An aspartate in an acidic loop, right beside a cysteine, is the landmark of this site on a CUB domain-containing protein from Branchiostoma floridae. The binder is a nanobody, numbered sequentially along its chain. Every structure and every effect on binding described here is computed, not measured.

Target: MATNGTITSGDHGWRNYSSDSLCSWTIEAPSGMAVSLTFLTFDLADDGDCLSDYVAVYDGSSQSSVLLGRFCEGNPGVVNSTGNLMHVTFVSNSSLEAAGFRATFRC

Starting nanobody: EVQLVESGGGLVQAGGSLGLSCSASGLTPSISRMGWYRQAPGKQREFVARISRSGRIKYADTVKGRFTISRDNAKNTVYLQMNSLKPEDTAVYYCSSRTYRLEEYWGQGTLVTVSS

Predicted complex (target, then binder):
């Protein structure tokens, strides 16, 4: 149970993210604290419909939780959970690729 | 809740031009995509154009080269400039928006009539 950390779309300095990726993270803060996720960089290959490449952030432990946002373009900035759990998914389905994303979380 | 208000519809002669606008209010910072659809009598609603917050645009083939979509993010307003209008463009034009939470909102529509 960390009070801060980093999640990324892939290896730094090696390559753009791979197509056909599905990655997920569950962030758990101490009871009584919320999770604040800040996107430092965000560059996905999507046409703005968020169907091919996207990052989805949920307010809870899984994809069944309330969706906080589904992002594929621009920088989402900061996303906050209401409780101590946040779930993040990264999906890449297009044949195009980009630099990906890097985000930090803090409780 | 997002509320969408269209304006600019009316009667225009074939070959003419008309501009539509749609303003969003409510939880507007959450809006990611805005667009236009249209529905002619007896037909299914069809896509016309969309624009993302970063400016990525798509048009239906039937309007490419004649219609231009644009967006003012500060005002949360989307515009549709319609040129070289044809009687086939006669329809109710609906503004649409989608939030980052994938919630879709629709305006009540504005009628565009193109007479020959």
């Amino acid at each position: 149970m960390a009070t801060n950390g980093t999640i990324t779309s892939g290896d730094h300095g090696w390559r753009n993210y791979s197509s056909d990726s599905l990655c997920s993270w569950t962030i758990e803060a101490p009871s009584g604290m919320a999770v604040s996720l800040t996107f430092l960089t965000f560059d996905l290959a999507d046409d703005g419909d968020c169907l091919s490449d996207y990052v989805a952030v949920y307010d809870g432990s899984s994809q069944s939780s309330v969706l906080l946002g589904r992002f594929c373009e621009g920088n989402p900035g900061v996303v906050n959970s209401t409780g101590n759990l946040m779930h993040v998914t990264f999906v890449s389905n297009s044949s195009l690729e980009a630099a990906g994303f890097r985000a930090t979380f803090r409780c | 809740e997002v509320q969408l208000v269209e304006s600019g519809g009316g009667l225009v002669q074939a070959g003419g031009s008309l501009g539509l606008s749609c303003s969003a209010s409510g939880l507007t910072p959450s809006i990611s995509r805005m667009g236009w659809y249209r529905q002619a009598p007896g037909k299914q609603r069809e896509f016309v154009a969309r624009i993302s917050r970063s400016g990525r645009i798509k048009y239906a083939d039937t309007v490419k080269g004649r219609f231009t979509i644009s967006r003012d993010n500060a005002k949360n307003t989307v515009y549709l400039q319609m040129n070289s209008l044809k009687p086939e463009d006669t329809a109710v034009y609906y503004c649409s928006s989608r939030t980052y939470r994938l919630e879709e909102y629709w305006g009540q529509g504005t009628l565009v009539t193109v007479s020959s």

That aspartate is the target's Asp49, and the binder's Arg33, Arg50 and Arg98 all form salt bridges with it. CDR2 also reaches target Asp46, Asp47 and Glu73, while CDR3 lies along target Leu67 to Phe71. Mutations always refer to the binder.

## R50N/S54Y

In our computational screen, R50N/S54Y is predicted to leave binding about unchanged. Asn50 loses the arginine's salt bridges to target Asp47 and Asp49, and Tyr54 trades hydrogen bonds with target Glu73 for contact with Glu73 and Gly74. New salt bridges, from binder Arg33 to Glu73 and binder Lys58 to Asp49, may compensate. The starting design remains the running best.

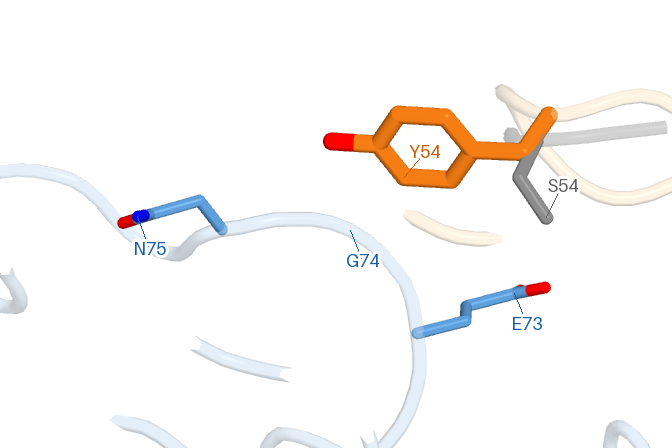
S54Y near target Glu73, Gly74 and Asn75, with the old side chain gray, the new one orange and target residues blue. These views use one predicted model apiece and draw its polar contacts as dashes; the text goes by what most predictions agree on, which may be fewer bonds.

## S32R/R101T

With S32R/R101T, binding is expected to decrease. Ser32 only grazed target Glu73, whereas Arg101 rested against target Leu68. The mutant has no reliable pose, so the cause is unresolved.

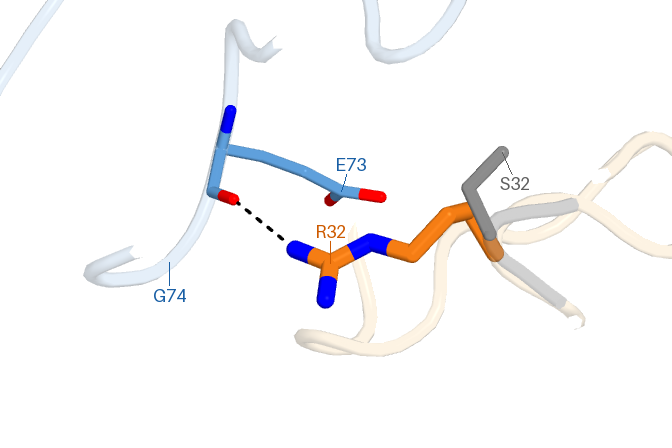
S32R beside target Glu73 and Gly74.

## R56W/R101N

R56W/R101N performs worse than the running best in the prediction. Arg56 lay against target Asp47 and hydrogen-bonded to the Asp46 backbone, and tryptophan may suit that acidic loop poorly. But Arg101 changes too, and the mutant cannot be placed confidently.

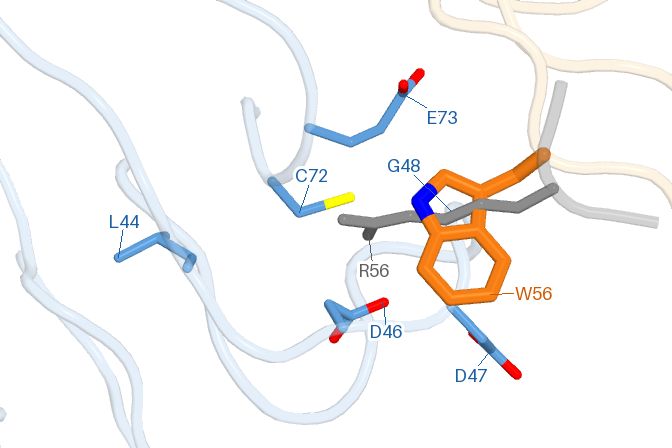
R56W with target Asp46, Asp47 and their neighbors.

## R50K/Y100R

The screen predicts that R50K/Y100R greatly weakens binding. No dependable pose emerges. Arg50 bridged two target aspartates, while Tyr100 touched target Phe71 and paired backbones with Arg70. An arginine there would plausibly bring like charges together.

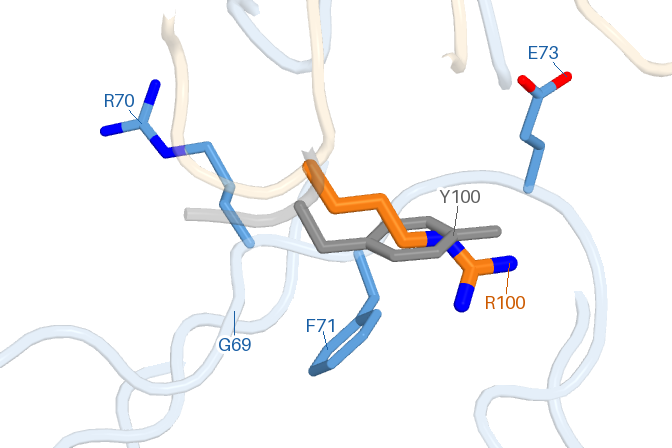
Y100R near target Arg70 and Phe71.

## S52T/S54I

With S52T/S54I, binding is expected to increase. Thr52 keeps the hydrogen bond to target Glu73 and, a methyl group larger, also nestles against Gly48 and Glu73. Ile54 replaces hydrogen bonds to Glu73 with packing, and binder Arg53 loses its backbone bond there. Binder Arg56 gains a salt bridge to Glu73, and binder Lys58 to Asp47 and Asp49. The benefit could be packing, charge pairing or both. This becomes the running best.

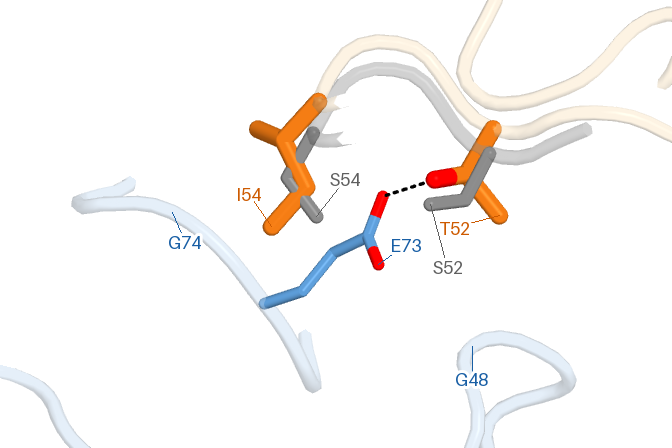
S52T/S54I with target Gly48, Glu73 and Gly74.

## I54L/L102F

I54L/L102F outperforms the running best in the model. Leu54 still leans on target Glu73 and restores a backbone hydrogen bond to it. Where Leu102 touched target Leu67 and Arg70, Phe102 covers Cys50, Leu51 and Arg70, a patch that seems suited to a broad nonpolar ring. Binder Arg50 also picks up a salt bridge to Asp47. Both mutations are carried forward.

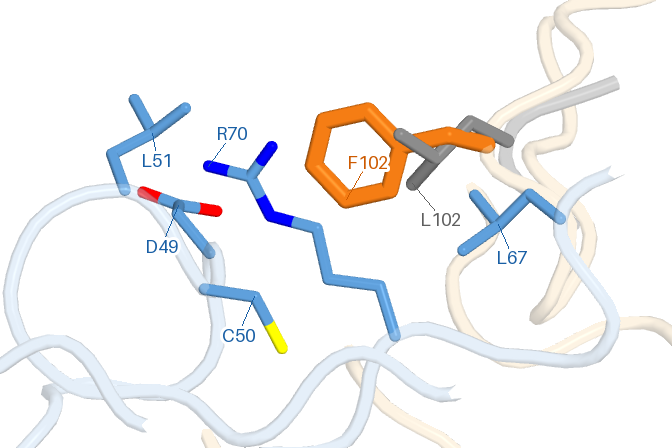
L102F among target Cys50, Leu51, Leu67 and Arg70.

## T52S/F102L

Our screen predicts weaker binding for T52S/F102L. Ser52 keeps its bond to target Glu73 but loses the packing, Leu102 retreats from target Cys50 and Leu51, and binder Lys58 releases Asp47. Binder Arg53 recovers its backbone bond to Glu73, apparently too little to compensate.

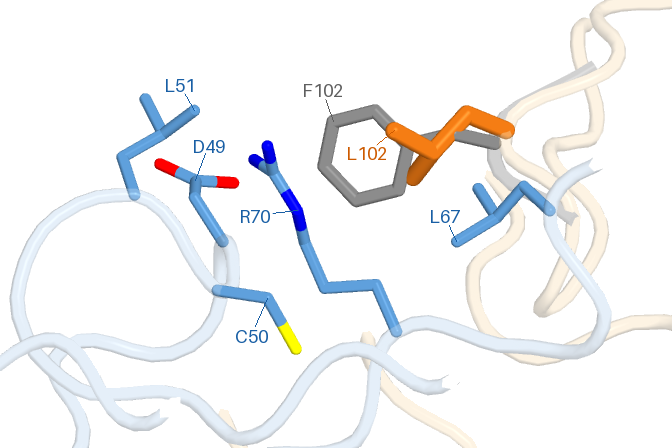
F102L near target Cys50, Leu51, Leu67 and Arg70.

## Y100R/F102Y

For Y100R/F102Y, binding is expected to fall sharply. The pose is uncertain, but the mutant gives up the ring that met target Phe71 and adds a hydroxyl to the one that met Cys50 and Leu51. Either could contribute.

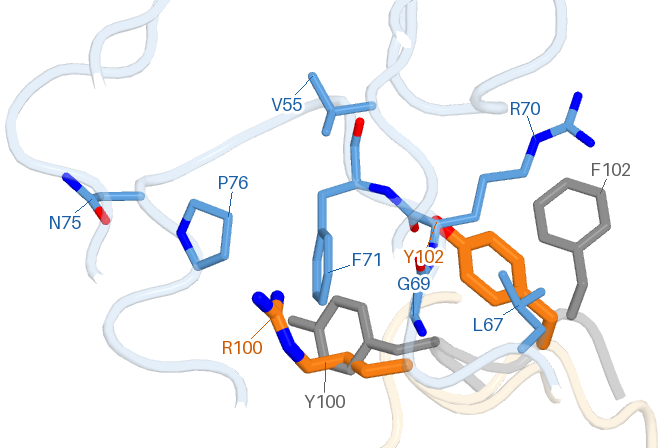
Y100R/F102Y laid onto the earlier design's pose, near target Leu67, Arg70 and Phe71.

## T52R/F102E

T52R/F102E fares far worse than the running best in the calculation. Arginine may be too bulky for threonine's place between target Gly48 and Glu73, and glutamate puts a charge where phenylalanine met nonpolar side chains. Without a trustworthy pose, both remain inferences.

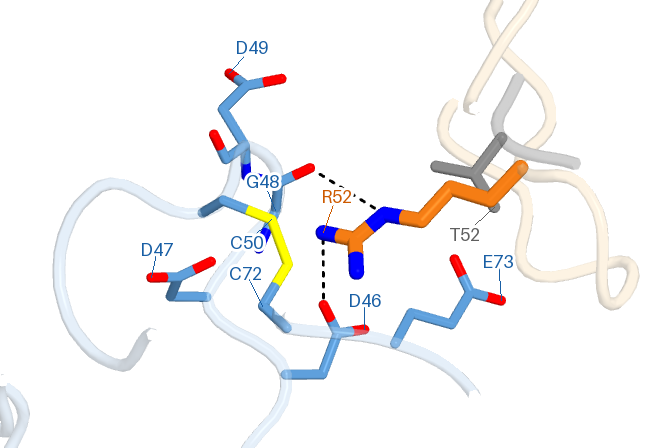
T52R with target Gly48, Glu73 and surrounding residues.

## R33L/F102R

R33L/F102R is predicted to weaken binding. Leu33 gives up the salt bridge to target Asp49 and hardly reaches the loop. Arg102 hydrogen-bonds to the Asp49 backbone, but leaves Cys50 and Leu51 and sits close to the positive target Arg70, which probably repels it.

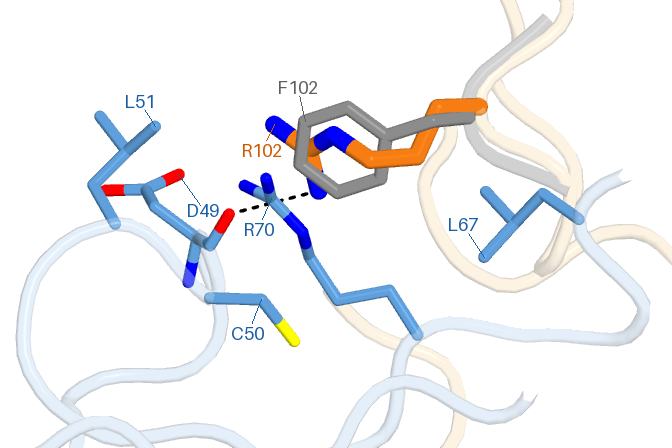
F102R near target Asp49, Leu67 and Arg70.

## T52S/R101T

With T52S/R101T, we expect binding to drop below the running best. Ser52 again keeps only its bond to target Glu73, and Thr101 merely brushes target Leu68, against which arginine packed. Binder Arg33 and Lys58 also lose their salt bridges, so the cost may be spread across the interface.

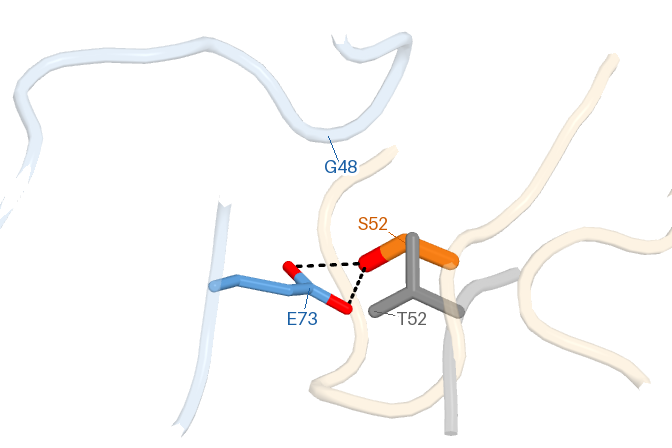
T52S beside target Gly48 and Glu73.

## R50K/K58R

R50K/K58R does far worse in the prediction, although the net charge is unchanged. Lys50 holds target Asp49 but loses Asp47, Arg58 scarcely reaches either aspartate that lysine bridged, and binder Arg33 loses Asp49. The geometry of the charged groups seems to matter.

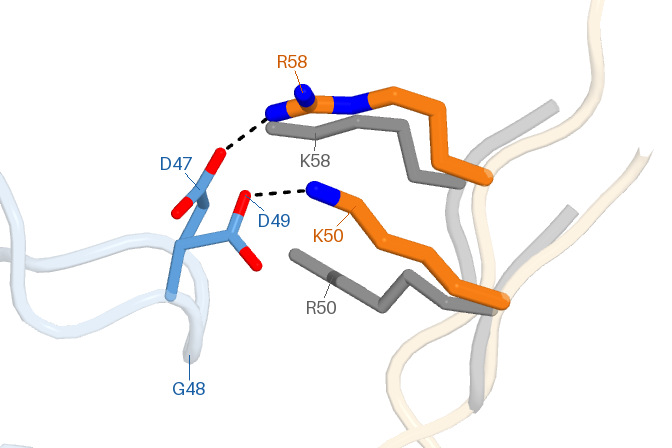
R50K/K58R facing target Asp47, Gly48 and Asp49.

## Y100G/F102R

The screen predicts much weaker binding for Y100G/F102R, and offers no firm pose. Both rings are gone. Glycine has no side chain to offer target Phe71, and its flexibility may loosen the backbone pairing with Arg70.

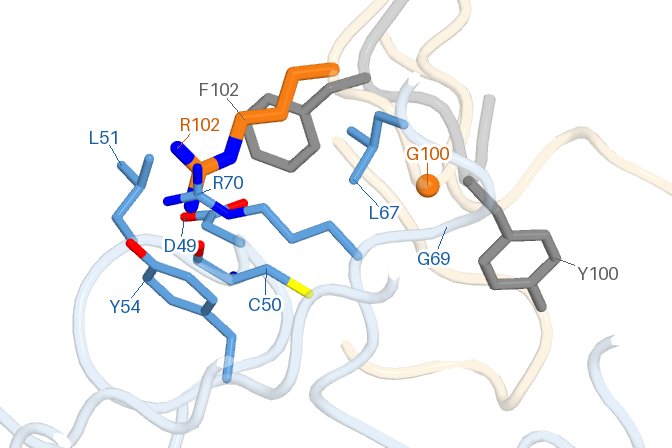
Y100G/F102R laid onto the earlier design's pose, near target Cys50, Leu51 and Arg70.

## R33M/F102Y

With R33M/F102Y, binding is expected to decline. Met33 touches target Asp49 but has no charge to pair with it. Tyr102 bonds to the Asp49 backbone and keeps Arg70, yet leaves Cys50 and Leu51, perhaps drawn away by its hydroxyl. Binder Arg98 adds a bond to the Gly48 backbone, seemingly not enough.

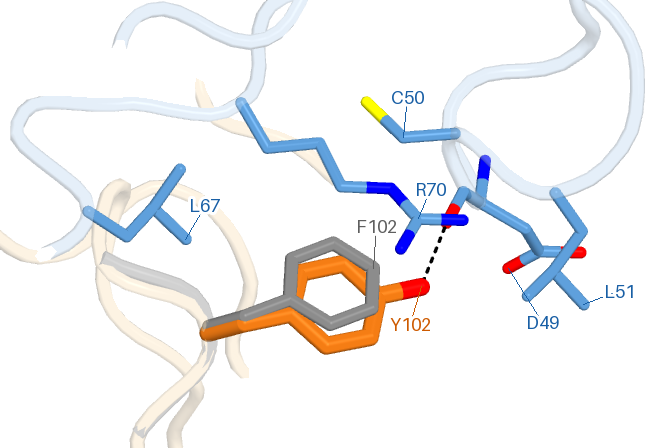
F102Y near target Asp49, Cys50, Leu51 and Arg70.

## R33K/F102V

R33K/F102V comes out far worse than the running best in the model. Lys33 preserves the salt bridge to target Asp49, while the small Val102 reaches only target Arg70. Losing Cys50 and Leu51 is the visible change, though it does not fully explain so large a drop.

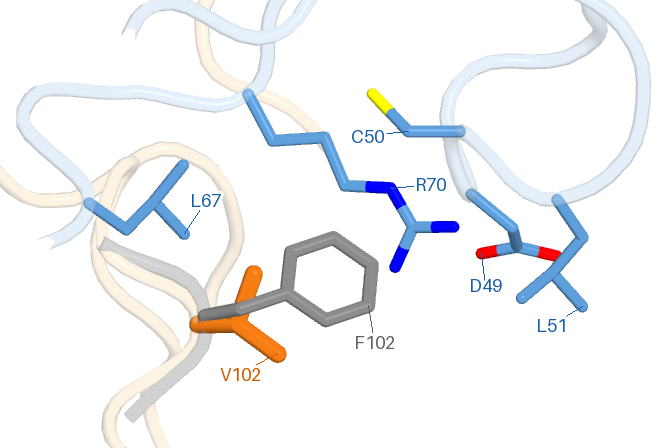
F102V with target Cys50, Leu51 and Arg70.

## R33N/R101Q

In our screen, R33N/R101Q is predicted to strengthen binding. Asn33 exchanges the salt bridge for hydrogen bonds to target Asp49 and the Gly48 backbone. Gln101 stays against target Leu68 and adds a bond to its backbone. Well-placed neutral amides apparently serve here, though their contributions cannot be separated. This is the new running best.

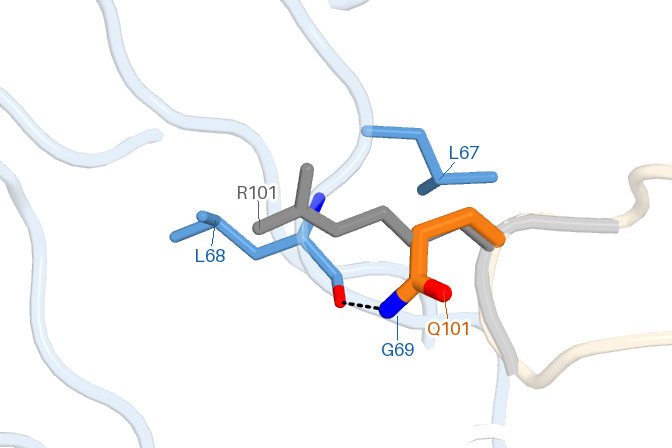
R101Q beside target Leu67, Leu68 and Gly69.

## R53M/F102Y

With R53M/F102Y, binding is expected to decrease steeply. Met53, like the arginine, only skims target Glu73. Tyr102 again trades target Cys50 and Leu51 for the Asp49 backbone, and binder Gln101 stops packing against Leu68. That points toward CDR3, although losing a positive charge near Glu73 could also count.

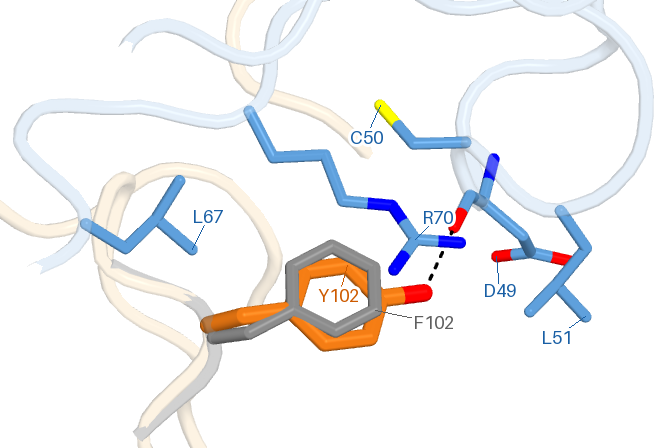
F102Y among target Asp49, Cys50, Leu51, Leu67 and Arg70.

## What the target wants

The best design overall carries R33N/S52T/S54L/R101Q/L102F. It is predicted to bind far better than the start, with a confidently modelled interface.

Final nanobody: EVQLVESGGGLVQAGGSLGLSCSASGLTPSISNMGWYRQAPGKQREFVARITRLGRIKYADTVKGRFTISRDNAKNTVYLQMNSLKPEDTAVYYCSSRTYQFEEYWGQGTLVTVSS

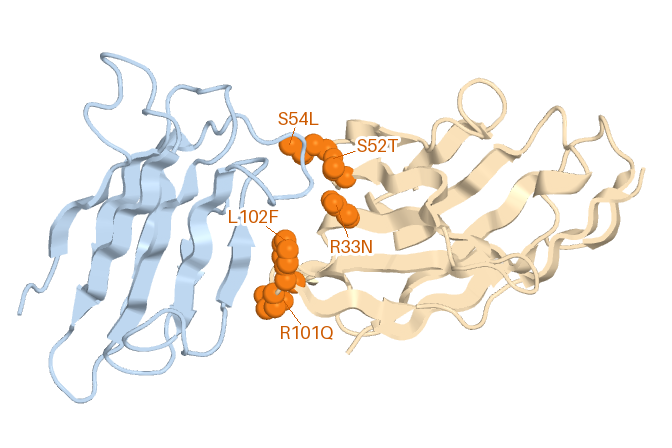
The final complex, with the target pale blue, the binder pale orange and side chains that differ from the start as orange spheres.

Because mutations came in pairs, preferences at single positions are inferences. Facing the target's acidic loop, the predictions favor binder Arg50 and Lys58 bridging Asp47 and Asp49, supported by Arg56 and Arg98, with a hydrogen-bonding asparagine at binder position 33. Around target Glu73, they favor a small hydroxyl-bearing threonine at 52 and a nonpolar leucine at 54. In CDR3, they favor Tyr100 against target Phe71, Gln101 bonding to the Leu68 backbone, and Phe102 covering Cys50, Leu51 and Arg70.

The predictions argue against interchanging arginine and lysine at binder positions 50 and 58, placing nonpolar residues at 33, putting serine or arginine at 52, shortening 101 to threonine or asparagine, or removing the ring at 100. At 102, every mutant that replaces phenylalanine is predicted to bind less well, whether the newcomer is smaller, charged or just one hydroxyl larger.